# Designing a helical minibinder for an SMI1/KNR4 family protein

A tryptophan sits on a strand of the target, an SMI1/KNR4 family protein, amid a surface rich in aspartate and glutamate. The starting minibinder has 68 residues and meets this site with two helices.

Target sequence: MGLQVIKKKMSEFNLDIRLDKNINSHQVLKKFEDENSFDISDDYKEFLNLYGECWIEEDNVFFPVLEDNPLADNGNLRLGYFYGLNNNDANIIKLKEDLSEQMPDWIIPIADGDGGDQICLGVKGEAAGKVYFWDHELTNGVKDTFLVANSFSDFIQSLFIEETADEDDEDDGILSIELDDDLLNS

Starting binder sequence: SEEREEEIRRLLRRLRYLRRQMRRARRPIRALRRAGESGSPKARRLKRIYFWYSRKARRVIRELRALQ

A model of the two together, with the target as the first chain:
Amino acid sequence: MGLQVIKKKMSEFNLDIRLDKNINSHQVLKKFEDENSFDISDDYKEFLNLYGECWIEEDNVFFPVLEDNPLADNGNLRLGYFYGLNNNDANIIKLKEDLSEQMPDWIIPIADGDGGDQICLGVKGEAAGKVYFWDHELTNGVKDTFLVANSFSDFIQSLFIEETADEDDEDDGILSIELDDDLLNS
Amino acid sequence: SEEREEEIRRLLRRLRYLRRQMRRARRPIRALRRAGESGSPKARRLKRIYFWYSRKARRVIRELRALQ
């Protein structure tokens, strides 16, 4: 049921999928669950099996947030890159380990948002299966997790593209990044 | 090979996206500076966003160089 909804929604997008067929996602995730006492929802496991590490090539992809928070723009947040299980910096398990000192133990990172904040899946207790937004800059005694969706399938179904002034955004072909001096010194 | 050329095209699309996000973050940072709020929590978060995208873009450039 939830997997069918996910497949239908994802077919609406142009996807850049990096799925290493040599990785047995179910086996890797089972081990991750057992080692941490996590309960990873089946709809997310199947998403990882089908899509892995991926991103939606249409830019300006957003999602509504059920629980209001100071970072939402009219109740919406931007979706970045979906993490996966490839051996790289977008690996869910490596990210959870790297963030473990700061991130609550009942969520795991599943995608990035703007600026390195994390879109997360609940994996313990009543949070299991729900999607959360985690803002690590609010961790010092301030509420830092906000409910996004009641399931991963609902989260995927909620994704939308906002059309904006993207036509002025042209590829200049330059293979370098110059940082603005005023941002470095401020 | 066609696999390498396809990977280069994917990385170039990714780089274009990352550069766009840097530009989108820059505008409100400069507005906050003009308002005398360059040290505010909002300005600090926007700068973090700007530099975070810049680091991702530099990584993509390194991958592109390795395919050349």
């Amino acid at each position: 049921m939830g997997l069918q909804v996910i497949k239908k929604k994802m077919s609406e997008f142009n996807l850049d999928i990096r799925l290493d067929k040599n990785i047995n996602s179910h086996q890797v995730l089972k081990k991750f669950e057992d080692e941490n006492s996590f309960d990873i929802s089946d709809d997310y496991k199947e998403f990882l099996n089908l899509y892995g590490e991926c991103w939606i090539e249409e830019d300006n992809v957003f999602f509504p947030v059920l629980e209001d928070n100071p970072l939402a723009d009219n109740g919406n947040l931007r979706l970045g890159y979906f993490y996966g299980l490839n051996n790289n910096d977008a690996n869910i398990i490596k990210l959870k380990e790297d963030l473990s000192e700061q991130m609550p133990d009942w969520i795991i990172p599943i995608a990035d948002g703007d600026g390195g904040d994390q879109i997360c899946l609940g994996v313990k207790g009543e949070a299991a299966g729900k999607v959360y937004f985690w803002d690590h800059e609010l961790t010092n005694g301030v509420k830092d997790t906000f409910l996004v969706a009641n399931s991963f399938s609902d989260f995927i179904q909620s994704l939308f593209i906002e059309e904006t002034a993207d036509e002025d955004d042209e590829d200049d072909g330059i293979l370098s990044i110059e940082l603005d001096d005023d941002l470095l010194n401020s | 090979s066609e696999e390498r050329e396809e990977e280069i095209r994917r990385l170039l699309r990714r780089l274009r996206y990352l550069r766009r996000q840097m530009r989108r973050a820059r505008r409100p940072i400069r507005a906050l500076r003009r308002a005398g709020e360059s040290g505010s929590p909002k300005a600090r978060r926007l700068k973090r966003i700007y530099f975070w995208y810049s680091r991702k873009a530099r990584r993509v450039i390194r991958e592109l160089r390795a395919l050349q």

All structures and outcomes here are computed: plausible, but untested by experiment. Each step edits the binder and compares it with the incumbent, the best design so far.

## The target's tail and acidic patches

Step 1. How do Q21F and F51L affect predicted affinity?

Result: It decreases. In the incumbent, Gln21 on helix 1 rests against target Arg78, and Phe51 on helix 2 against target Leu179, Leu183 and Leu184. The edits remove a polar amide and shrink a hydrophobic contact. The variant has no reliable pose, so either could be responsible.

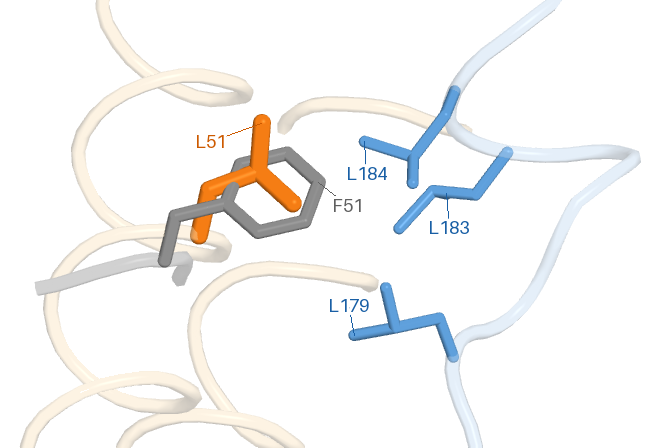
F51L beside target Leu179, Leu183 and Leu184, with the old side chain gray, the new one orange and target residues blue. Dashes in these pictures mark polar contacts in a single prediction; the text goes by what most predictions agree on, which may be fewer bonds.

Step 2. Would ordering R20N, R45W and R48Q give a better binder?

Result: No, a worse one is predicted. The incumbent's Arg20 forms a salt bridge with target Asp59. On helix 2, Arg45 pairs with target Asp117 and Asp135, and Arg48 with target Asp117 and Glu137. The variant cannot be placed confidently, plausibly because neutral replacements leave these acids without partners.

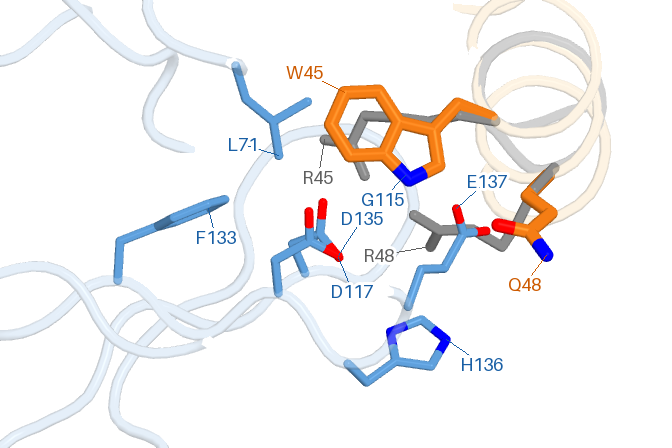
R45W and R48Q, overlaid on the earlier pose, near target Asp117, Asp135 and Glu137.

Step 3. What is the verdict on R19F and R33A?

Result: Neutral, as modelled. On helix 1, Phe19 gives up arginine's hydrogen bonds to the target backbone but lies against target Ile174, Leu175 and Ile177. Ala33 loses a salt bridge to target Asp182. Hydrophobic contact may offset the losses, or those bonds may matter little.

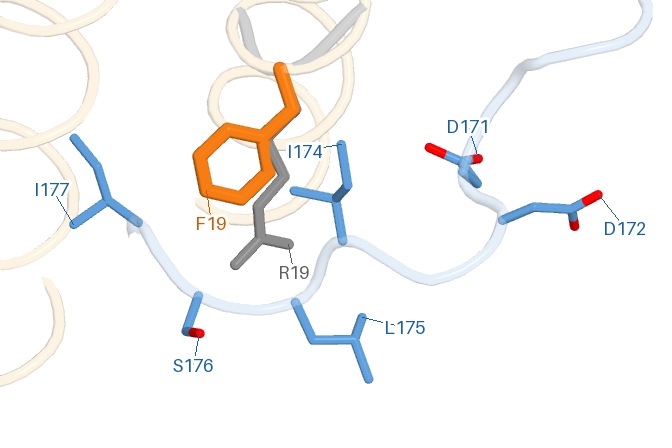
R19F beside target Ile174, Leu175, Ser176 and Ile177.

Step 4. Is the R16A, Y50N variant better, worse or a tie?

Result: A predicted tie. Binder Arg16 only grazes target Asp171, whereas Tyr50 contacts target Leu179, Leu183 and the Asp180 backbone. Neither replacement keeps a steady contact. The pose shifts, and new salt bridges, including binder Arg24 to target Asp114, may compensate.

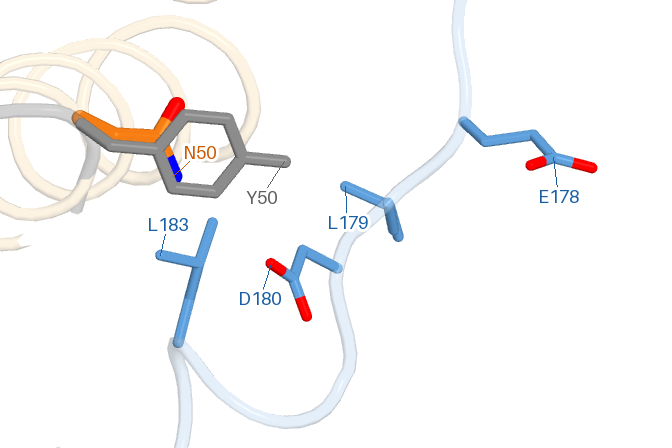
Y50N near target Leu179, Asp180 and Leu183.

Step 5. Which label fits R10N, R16Y and R20D: beneficial, detrimental or neutral?

Result: Detrimental in the prediction, with no dependable pose. The edits strip three positive charges from helix 1, including the partners of target Asp16 (binder Arg10) and Asp59 (binder Arg20). Binder Asp20 would probably repel that second acid, though no edit is isolated.

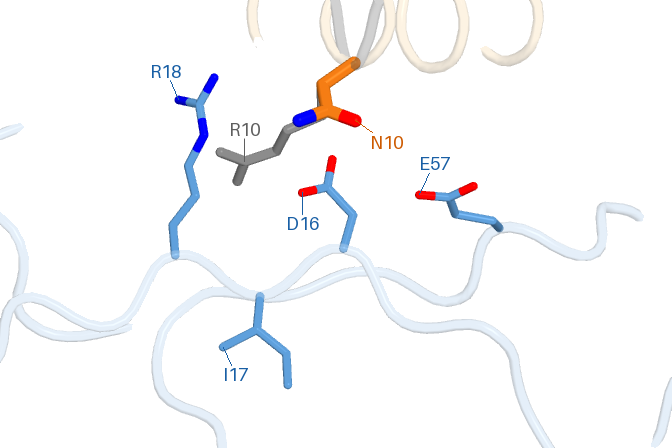
R10N, overlaid on the earlier pose, near target Asp16, Arg18 and Glu57.

## The Asp16 strand and the surface around Asp114

Step 6. How do R10F and I49K affect predicted affinity?

Result: It increases greatly, and both edits enter the incumbent. Phe10 gives up the salt bridge to target Asp16, escapes the like charge of target Arg18, and lies against both residues and target Trp55. On helix 2, Ile49 merely touches target Asp114, whereas Lys49 forms a salt bridge with it. Either edit could drive the gain.

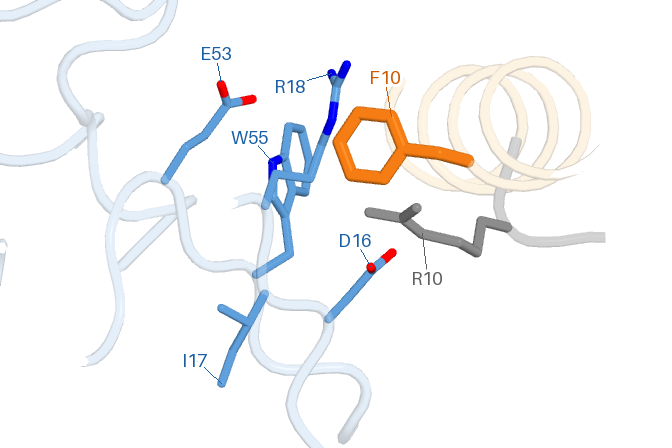
R10F beside target Asp16, Arg18 and Trp55.

Step 7. Would ordering F10R, W52F and R65E give a better binder?

Result: Yes, a better one is predicted, and all three edits carry forward. Arg10 regains its salt bridge to target Asp16. Phe52 covers target Gly115 and Gly116 as tryptophan does; glycines expose their backbone to a flat ring. Glu65 loses arginine's hydrogen bond to the backbone of target Leu175. These contacts do not clearly explain the gain, but advancing without Phe10 hints that Lys49 matters in step 6.

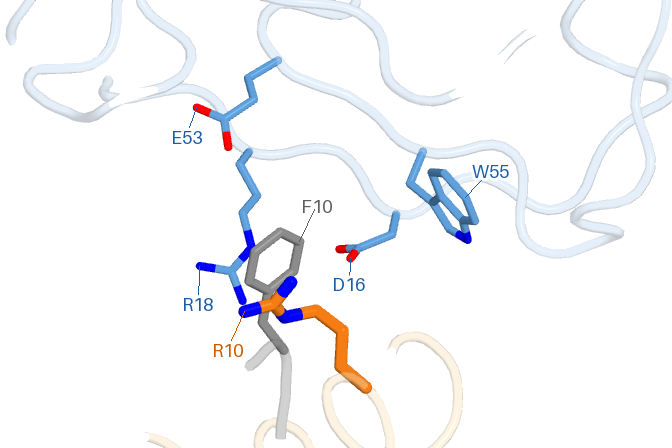
F10R beside target Asp16, Arg18 and Trp55.

Step 8. What is the verdict on R20K and F52W?

Result: Detrimental, as modelled. Binder Arg20 now bridges target Asp59 and Asp169, hydrogen bonds to the Asp59 backbone, and touches target Thr164 and Asp168. Lys20 keeps only the Asp59 salt bridge, perhaps because an amine cannot span as many partners as arginine's broad tip. Binder Trp52 covers the same glycines as Phe52.

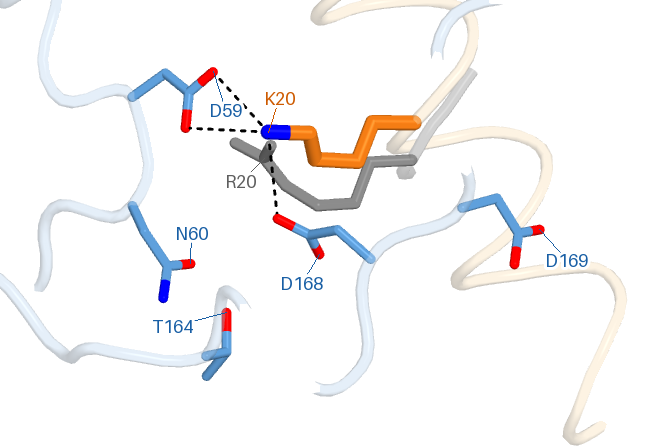
R20K among target Asp59, Thr164, Asp168 and Asp169.

## The aromatic patch and the glycine pair

Step 9. Is the R14Y, F51R variant better, worse or a tie?

Result: Worse, by prediction. On helix 1, Tyr14 keeps arginine's contact with target Tyr81 and adds target Trp55. Arg51 still touches target Leu184, but its charge probably suits leucine less well than a ring does. Binder Arg20 also loses part of its network.

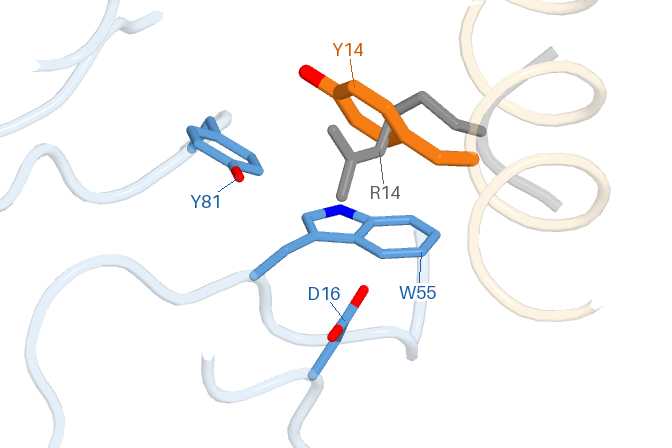
R14Y near target Asp16, Trp55 and Tyr81.

Step 10. Which label fits E7M and R14Y: beneficial, detrimental or neutral?

Result: Strongly detrimental in the prediction. Met7, early in helix 1, loses glutamate's salt bridge to target Arg18 and finds no steady partner. Tyr14 again reaches target Trp55 and Tyr81, while binder Arg20 again loses contacts. The extra aromatic contact seems not to repay the lost charge pairing.

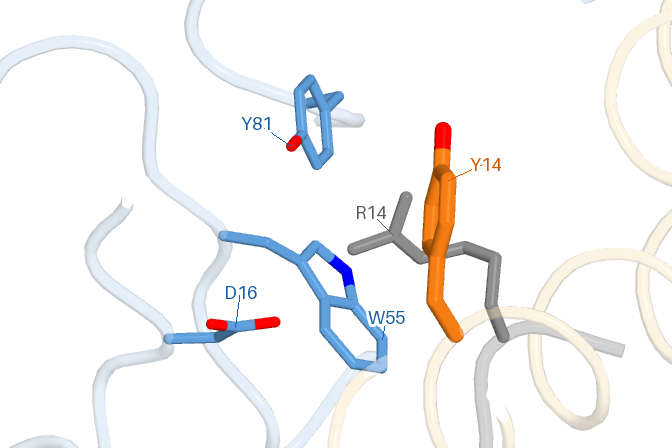
R14Y beside target Trp55 and Tyr81.

Step 11. How do F51R and F52W affect predicted affinity?

Result: It decreases sharply. Arg51 adds a hydrogen bond to the backbone of target Leu184, and Trp52 reaches target Asp112 as well as the glycines. Binder Arg20 and Arg45 lose some contact, but the size of the drop is not explained.

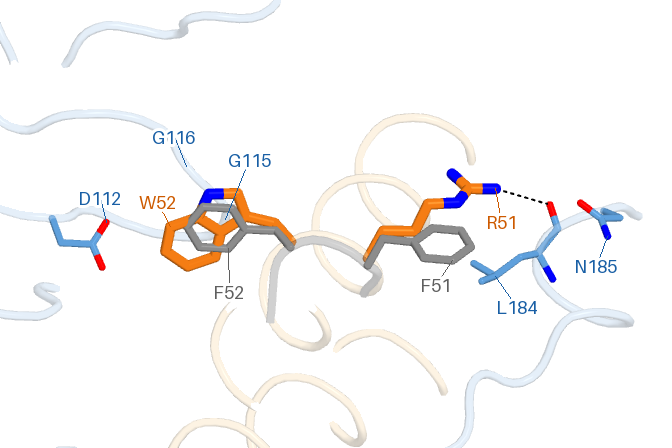
F51R and F52W near target Asp112, Gly115, Gly116 and Leu184.

Step 12. Would ordering R13Q and F52W give a better binder?

Result: No, a much worse one is predicted. On helix 1, Gln13 still touches target Glu57 but cannot form arginine's salt bridge. Trp52 keeps the glycine contacts, and binder Arg20 loses its hydrogen bond to the target backbone. The missing charge is a plausible cause, though tryptophan may contribute.

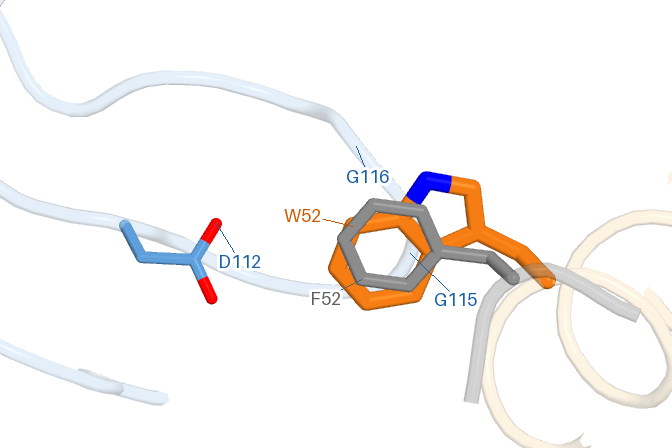
F52W beside target Asp112, Gly115 and Gly116.

## The loop bearing Glu57 and Asp59

Step 13. What is the verdict on R13Q, R20K and F52W?

Result: Strongly detrimental, as modelled. Gln13 only brushes the target, Lys20 holds target Asp59 alone, and Trp52 stays on the glycines. Binder Tyr17 and Gln21 also lose contacts with target Asp59 and Arg78, respectively, suggesting that helix 1 sits less securely.

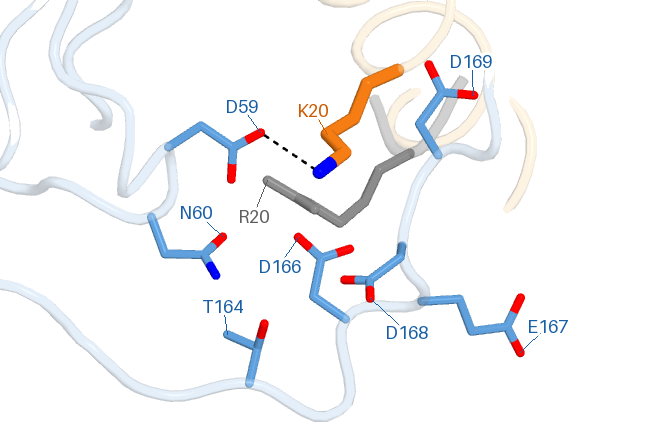
R20K near target Asp59, Thr164, Asp168 and Asp169.

Step 14. Is the R10F, R13Q, R19F variant better, worse or a tie?

Result: Worse, by prediction, and the pose shifts. Phe10 now touches only target Arg18, and Gln13 leaves target Glu57 for Asp16. Phe19 lies along target Leu175, Ser176 and Ile177 without arginine's backbone bond. Both phenylalanines appear earlier without a net loss, which casts suspicion on Gln13 or the combination.

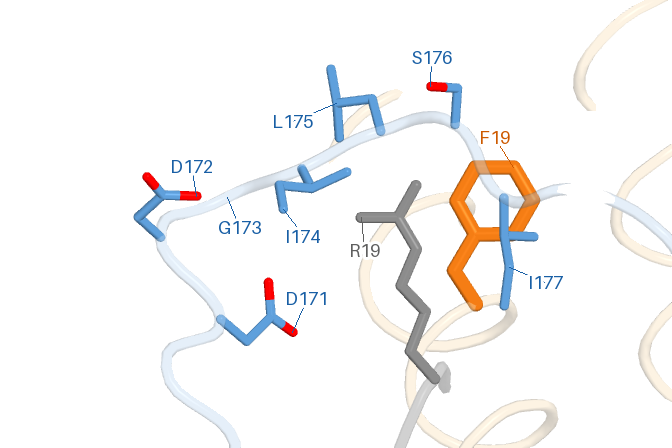
R19F along target Ile174, Leu175, Ser176 and Ile177.

Step 15. Which label fits R13Q and R20K: beneficial, detrimental or neutral?

Result: Strongly detrimental in the prediction. Gln13 hydrogen bonds to target Asp16, Arg18 and Glu57 but forms no salt bridge, and Lys20 again holds only target Asp59. This is step 13 without F52W, so replacing the two arginines is enough for a large loss.

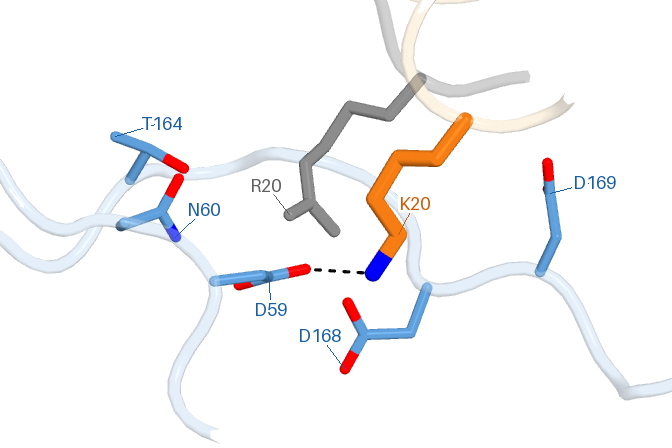
R13Q's companion edit, R20K, among target Asp59, Asn60, Asp168 and Asp169.

## What this target wants

The best design comes from step 7 and differs from the start by I49K, W52F and R65E. It is predicted to bind far better, with a confidently modelled interface.

Final binder sequence: SEEREEEIRRLLRRLRYLRRQMRRARRPIRALRRAGESGSPKARRLKRKYFFYSRKARRVIRELEALQ

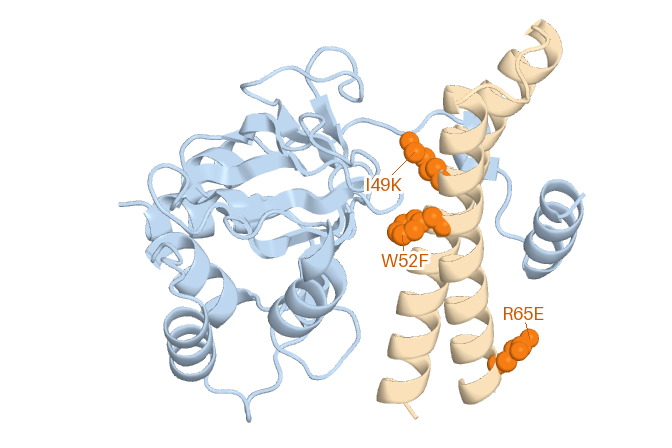
The final complex, with the target pale blue, the binder pale orange and side chains that differ from the start as orange spheres.

The predictions favor positive side chains facing the target's acids. On helix 1, binder Arg13 meets target Glu57, and Arg20 spans target Asp59 and Asp169. Every variant replacing either fares worse, although neither is edited alone. Binder Glu7 supplies the opposite charge for target Arg18. On helix 2, the favored design pairs Lys49 with target Asp114, and Arg45 and Arg48 with the target's Asp117, Asp135 and Glu137 cluster.

The predictions also favor binder Phe51 against target Leu184 and Phe52 over the target's glycines. Binder positions 16, 19, 33 and 50 look more forgiving, and position 10 can take arginine or phenylalanine, depending on context.

Edits to avoid, on the evidence of combinations, include glutamine at binder position 13, tyrosine at 14, even the conservative lysine at 20, leucine or arginine at 51, and a return to tryptophan at 52. Added contacts alone do not promise a better predicted binder, especially when a salt bridge is the price.